The target, an HdeA/HdeB family protein from Albimonas: MKRAIAMMTGALLALPAAAQAQSDAQDDMAAKVRSLALAIGNAYACTPEDGRTTFKEEAHHLFDLIVQDVGSDLAFLYATGVGYGSAVEASEIDCPAMLEQWEGIRTDYDLKAEE

The starting binder, a nanobody numbered sequentially along its chain: QVQLQESGGGLVQAGGSLRLSCAASGGTLSKYDVAWFRQAPGKAREFAAGIRASDGSTDYEDSVKGRFTISRDNAKNTMYLQMNSLKPEDTAVYYCAAIPPIGPHLWRIDMFYDYWGKGTQVTVSS

Predicted starting complex, target first:
Amino acid sequence: MKRAIAMMTGALLALPAAAQAQSDAQDDMAAKVRSLALAIGNAYACTPEDGRTTFKEEAHHLFDLIVQDVGSDLAFLYATGVGYGSAVEASEIDCPAMLEQWEGIRTDYDLKAEE
Amino acid sequence: QVQLQESGGGLVQAGGSLRLSCAASGGTLSKYDVAWFRQAPGKAREFAAGIRASDGSTDYEDSVKGRFTISRDNAKNTMYLQMNSLKPEDTAVYYCAAIPPIGPHLWRIDMFYDYWGKGTQVTVSS
């Protein structure tokens, strides 16, 4: 037998403190990304048909920024969350508030594709 | 854990100046991305100015560039916003905020910030 068998005790059932802290921080970021994604999906549901192509391009641009800043796992959560929020009926949404929030994000991050 | 407290707001004539302060306790401010957000009546809260933890670089919303200067005094654990050439459209509640560092793009979005002050009112009369 050429390999040592590494046996972990009952401590293997508990994450070390550093790993637990990292896991808690990741959960917080996931909650923020879900909340952002839901709001953007709601704003999409509030967007008239003739504005939806532009909306999708800008939301995709934000997806790219999320990949760069916080990684592809959270970017995936963003994409699915936008889809979920976009399926809500506009009559169930505070559309003026969601559209105003989206306008702020578009402006702050220069997501607009044209001038 | 970190607690933030703004001060220095008030009423000022157009063209005047104010200096806002954000004192931090319960944490070391230089380890955070820190920013000032502002919310004008009837508008969404927007990024005004910020300092990156990673390299101390600063960024400003376009309408305040050249008029506002953000700075940090690590010995006092305090962030400042010097606001010059104030205009009526600068009227807003100003919030200081902090977040553990993330990448260079999302740190301007208020939804990502963990720690917030209560805000200080700035009113610029014409």

The site was a helical surface. The binder's CDR3 laid L106, M111 and F112 against a largely hydrophobic patch including target M29, V33, L36, I66 and V70. Around it, the loop hydrogen-bonded to target Q68, D69 and Y109, and binder D114 formed a salt bridge with target K32. All structures and outcomes here were computed, and none was measured in an assay.

## Design 1: positions 108 and 109

R108E + I109T was predicted to impair binding. Both original residues had packed against target Y109 and made backbone hydrogen bonds to it, while the variant had no reliable pose. A new negative charge near target D108 or lost hydrophobic surface could have been responsible.

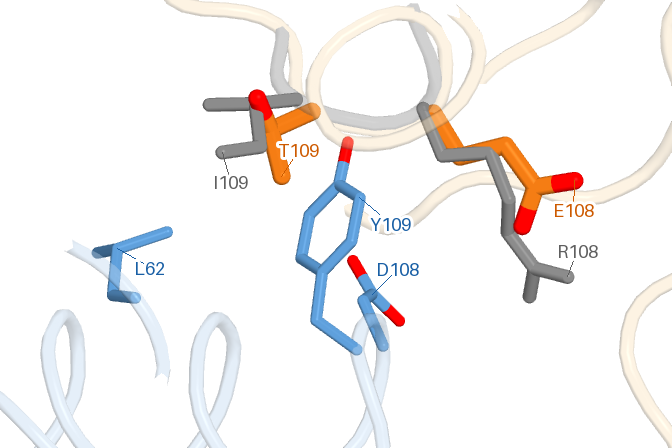
R108E + I109T overlaid on the earlier pose near target L62, D108 and Y109, with old side chains gray, new ones orange and target residues blue. The close-ups each come from a single predicted structure, whose polar contacts are dashed; the discussion ignores those that don't recur across predictions.

## Design 2: positions 107 and 108

For W107M + R108I, the computed verdict was worse binding. Binder W107 had only grazed target Y109, whereas R108 had packed against it. The variant's placement was uncertain, and neither change could be blamed separately.

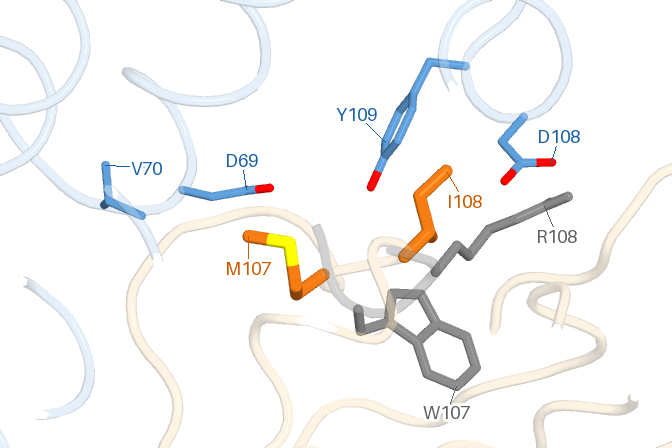
W107M + R108I near target D69, V70, D108 and Y109.

## Design 3: position 109

The verdict on I109S was reduced predicted binding, with no dependable pose. Serine can offer the same backbone hydrogen bond as isoleucine, so the likelier loss was hydrophobic packing against the ring of target Y109.

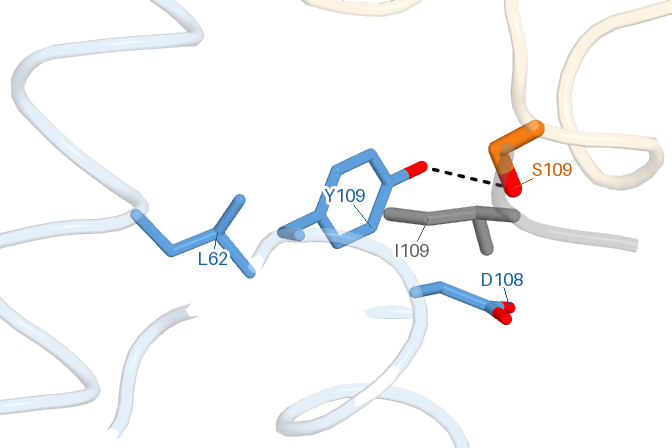
I109S near target L62, D108 and Y109.

## Design 4: positions 99 and 113

The I99V + Y113H variant was predicted to bind more tightly, and it became the working design. Valine brushed target K32 just as isoleucine had, and neither residue at binder position 113 held a steady target contact. The contacts did not explain the gain.

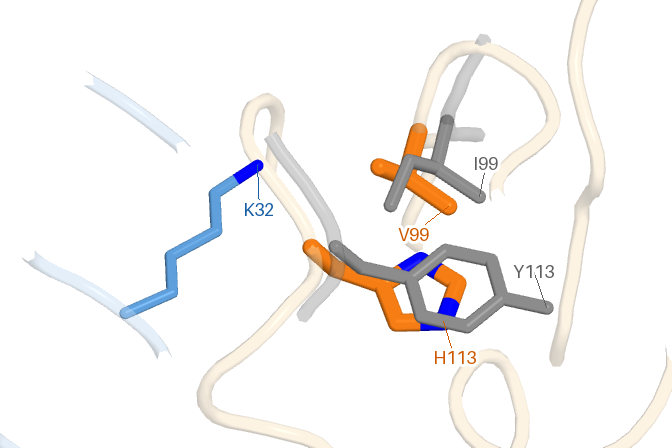
I99V + Y113H with target K32.

## Design 5: position 106

In the models, L106R appeared to compromise binding severely. The leucine had packed against target I66, D69 and V70, with backbone hydrogen bonds to D69 and Y109. No convincing pose emerged with arginine, whose charge probably suited that partly hydrophobic spot poorly in this arrangement.

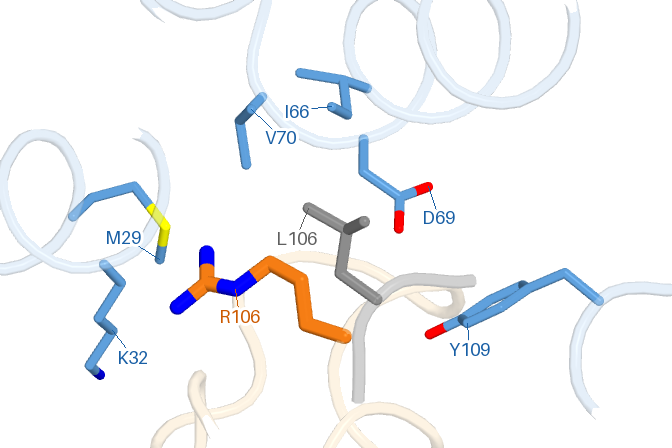
L106R overlaid on the earlier pose, near target I66, D69, V70 and Y109.

## Design 6: positions 52, 106 and 113

R52S + L106R + H113W improved predicted binding, and all three changes entered the working design. The binder adopted a different pose. R106 left the leucine's contacts with target I66 and V70, packing against target Q68 and making a backbone-to-backbone hydrogen bond with D69. Binder I109 now lay against target L65, I66, D69 and Y109.

Binder positions 52 and 113 had no steady target contact before or after. Since L106R alone had been damaging, one or both of those changes presumably helped accommodate it indirectly.

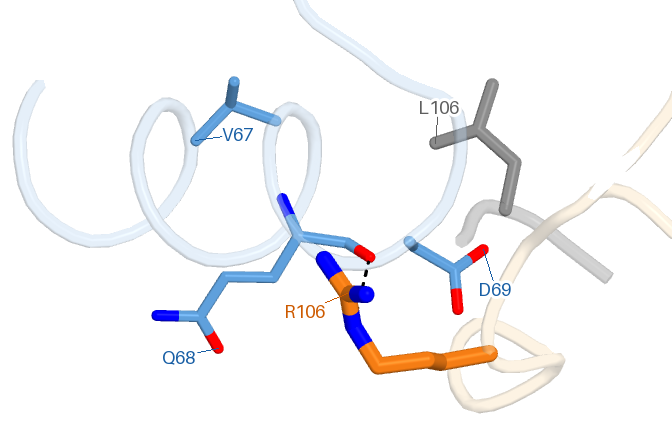
L106R near target V67, Q68 and D69, with the old binder overlaid on the new pose.

## Design 7: positions 105 and 108

For H105N + R108K, the computed verdict was much worse binding. Binder H105 had packed against target D69, and R108 had hydrogen-bonded to it through the backbone. Both replacements kept a polar character, yet the variant found no reliable pose.

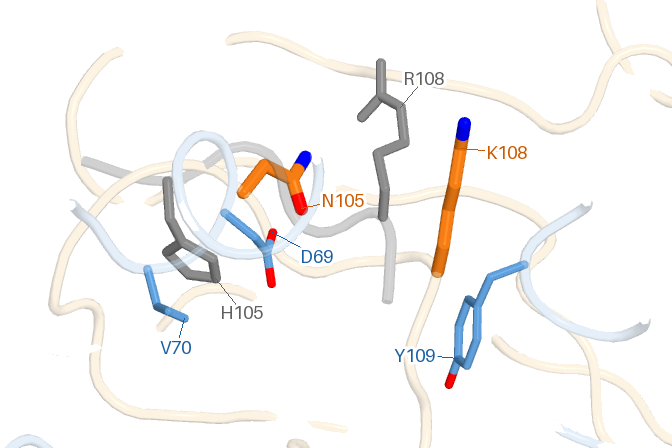
H105N + R108K near target D69, V70 and Y109.

## Design 8: positions 99, 105 and 108

The verdict on V99A + H105N + R108K was greatly reduced predicted binding, again without a settled pose. Binder V99 had barely reached target M29 and K32, and shortening it did not rescue the other two changes.

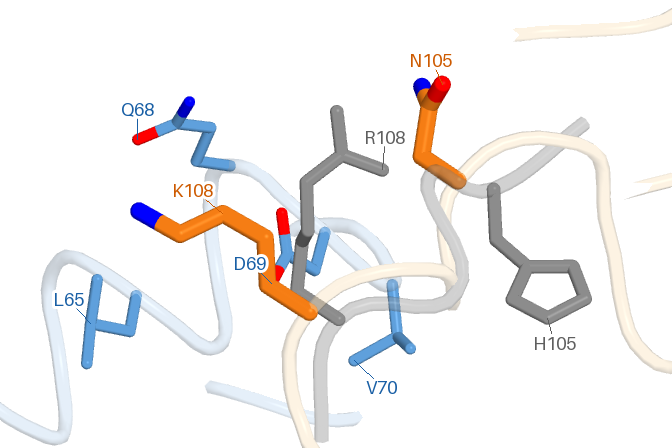
H105N + R108K near target L65, Q68, D69 and V70.

## Design 9: positions 99, 109 and 114

The V99W + I109Y + D114T variant was predicted to bind far less tightly, and could not be placed with confidence. It enlarged a peripheral valine, put a bulky ring where isoleucine had fitted against target L65 and I66, and removed the charge that paired with target K32. Any of these could have contributed.

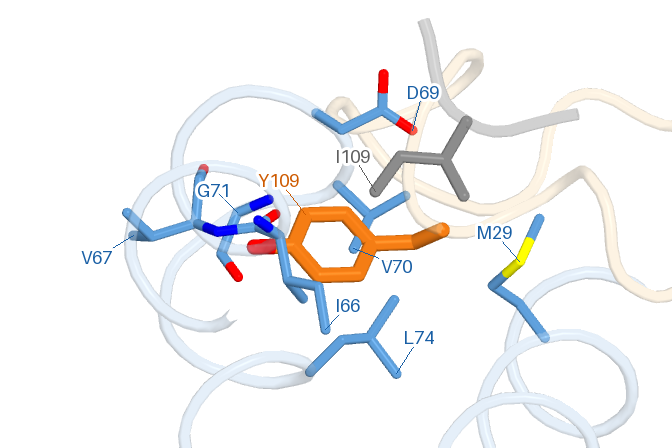
I109Y overlaid on the earlier pose, near target I66, D69 and V70.

## Design 10: position 105

H105N alone appeared to compromise modelled binding severely, leaving no trustworthy pose. The smaller amide probably could not replace the histidine ring's packing against target D69. This change could by itself have accounted for designs 7 and 8.

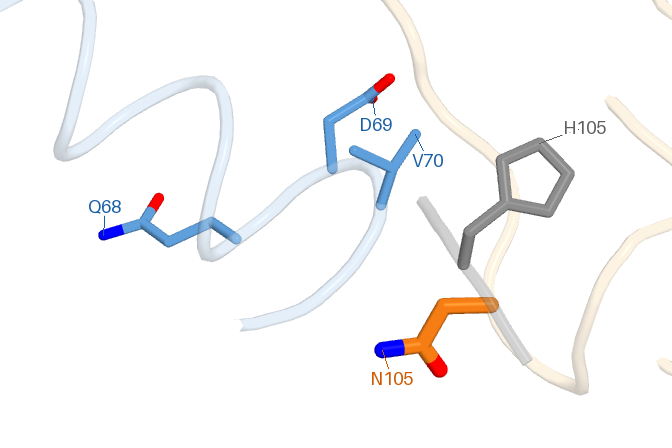
H105N overlaid on the earlier pose, near target Q68, D69 and V70.

## Design 11: positions 103, 108 and 112

G103K + R108K + F112N was predicted to impair binding greatly, and the pose became uncertain. Binder G103 had only skimmed target Q22, but F112 had covered target M29, V33, L36, I66 and V70. Asparagine is a poor match for that hydrophobic patch, although the accompanying changes prevented assigning it the loss.

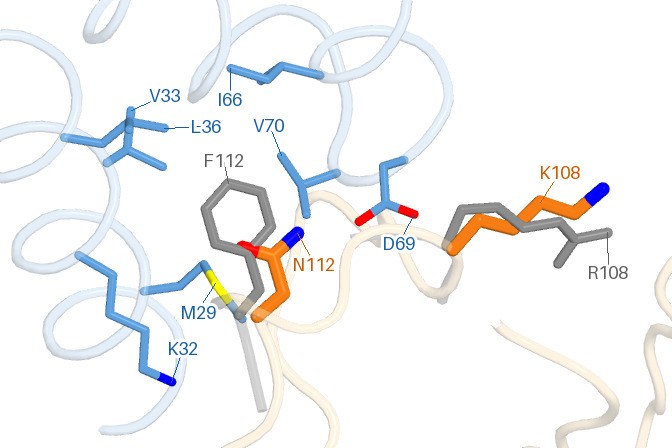
R108K + F112N overlaid on the earlier pose, near target M29, V33, L36, I66 and D69.

## Design 12: position 111

For M111S, the computed verdict was much worse binding, with no dependable pose. Methionine had packed against target L36 and Y109, and a short, polar serine presumably could not fill that space.

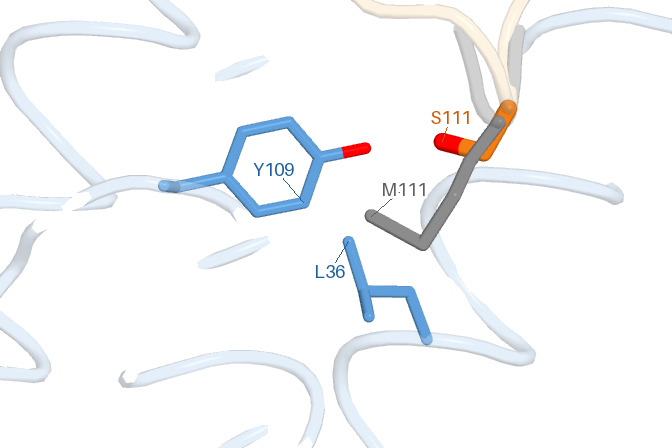
M111S overlaid on the earlier pose, near target L36 and Y109.

## Design 13: positions 106 and 111

The verdict on R106L + M111S was sharply reduced predicted binding. Leucine replaced the arginine lying against target Q68, and no convincing pose resulted. Because M111S was already damaging alone, this said little about position 106.

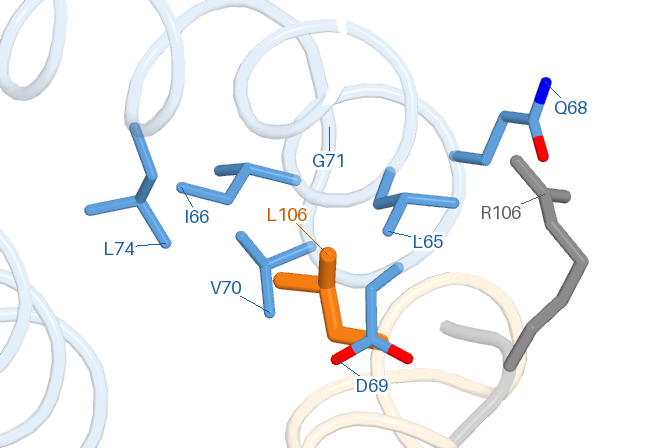
R106L overlaid on the earlier pose, near target Q68, D69 and V70.

## Design 14: position 108

The R108K variant was predicted to bind far less tightly than the working design. Lysine kept both the positive charge and the backbone hydrogen bond to target D69, so the contacts offered no explanation. Arginine's guanidinium group may have helped hold the loop's shape.

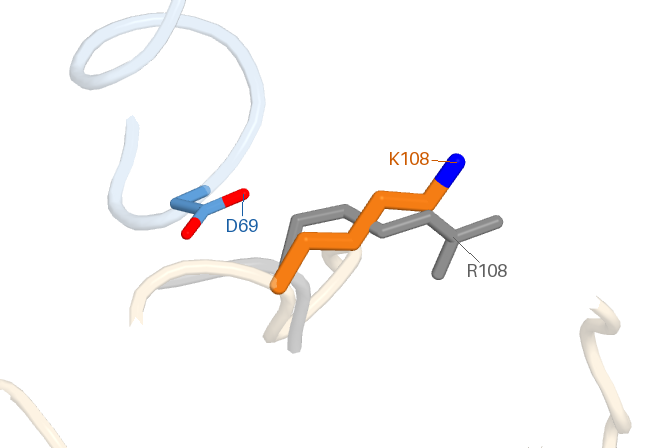
R108K with target D69.

## Design 15: position 103

G103S appeared to boost modelled binding greatly, and it joined the working design. Where glycine had skimmed target Q22, serine made a backbone hydrogen bond to target Q26. Binder P104 gained packing against target V70, while I102 lost its backbone hydrogen bond to Q26 and R106 its packing against Q68. Serine, being less flexible than glycine, may have settled the loop into a better fit.

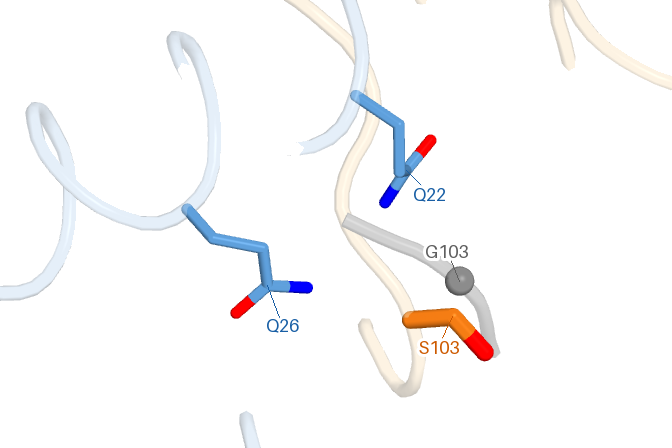
G103S with target Q22 and Q26.

## Design 16: positions 102, 103 and 109

I102L + S103T + I109D was predicted to impair binding severely, with no reliable pose. The first two changes altered branching where binder I102 packed against target A25, Q26, M29 and V70, and S103 bonded to Q26. The third put a carboxylate against hydrophobic target L65 and I66 and acidic D69, making it a plausible but unproven culprit.

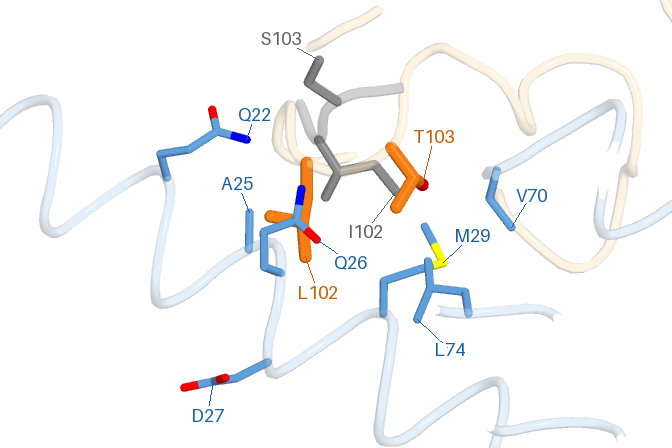
I102L + S103T overlaid on the earlier pose, near target A25, Q26, M29 and V70.

## The resulting binder

The best overall was design 15, carrying R52S + I99V + G103S + L106R + Y113W relative to the start. It was predicted to bind far better than the starting nanobody, with a confidently modelled interface.

Its sequence: QVQLQESGGGLVQAGGSLRLSCAASGGTLSKYDVAWFRQAPGKAREFAAGISASDGSTDYEDSVKGRFTISRDNAKNTMYLQMNSLKPEDTAVYYCAAVPPISPHRWRIDMFWDYWGKGTQVTVSS

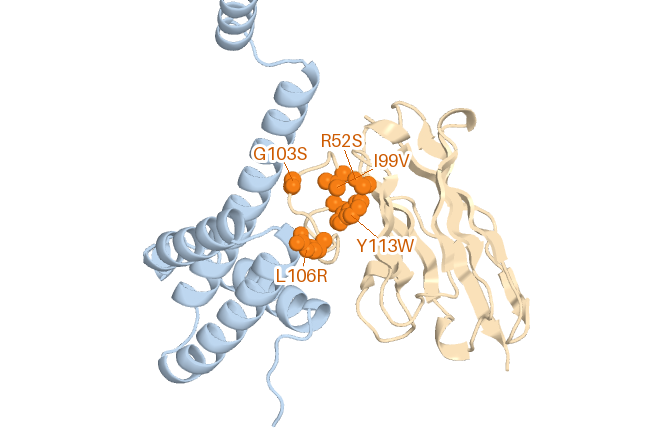
The whole final complex, with the target pale blue, the binder pale orange and side chains that differ from the start as orange spheres.

The predictions favored a CDR3 with hydrophobic side chains at I102, I109, M111 and F112, covering the target surface from A25 and M29 across L36, I66 and V70 to Y109. Single changes supported this at binder positions 109 and 111, while the case for 102 and 112 rested mainly on contacts. Around that core, binder residues 106 to 108 made backbone hydrogen bonds to target D69, D110 bonded to target Y109, and D114 paired with target K32.

The models also favored a small serine at binder position 103, a histidine ring at 105 and arginine specifically at 108. Arginine at 106 was favored only in the company of S52 and W113. They argued against small polar or charged residues in the hydrophobic core, and against assuming that a conservative swap in this loop would be harmless.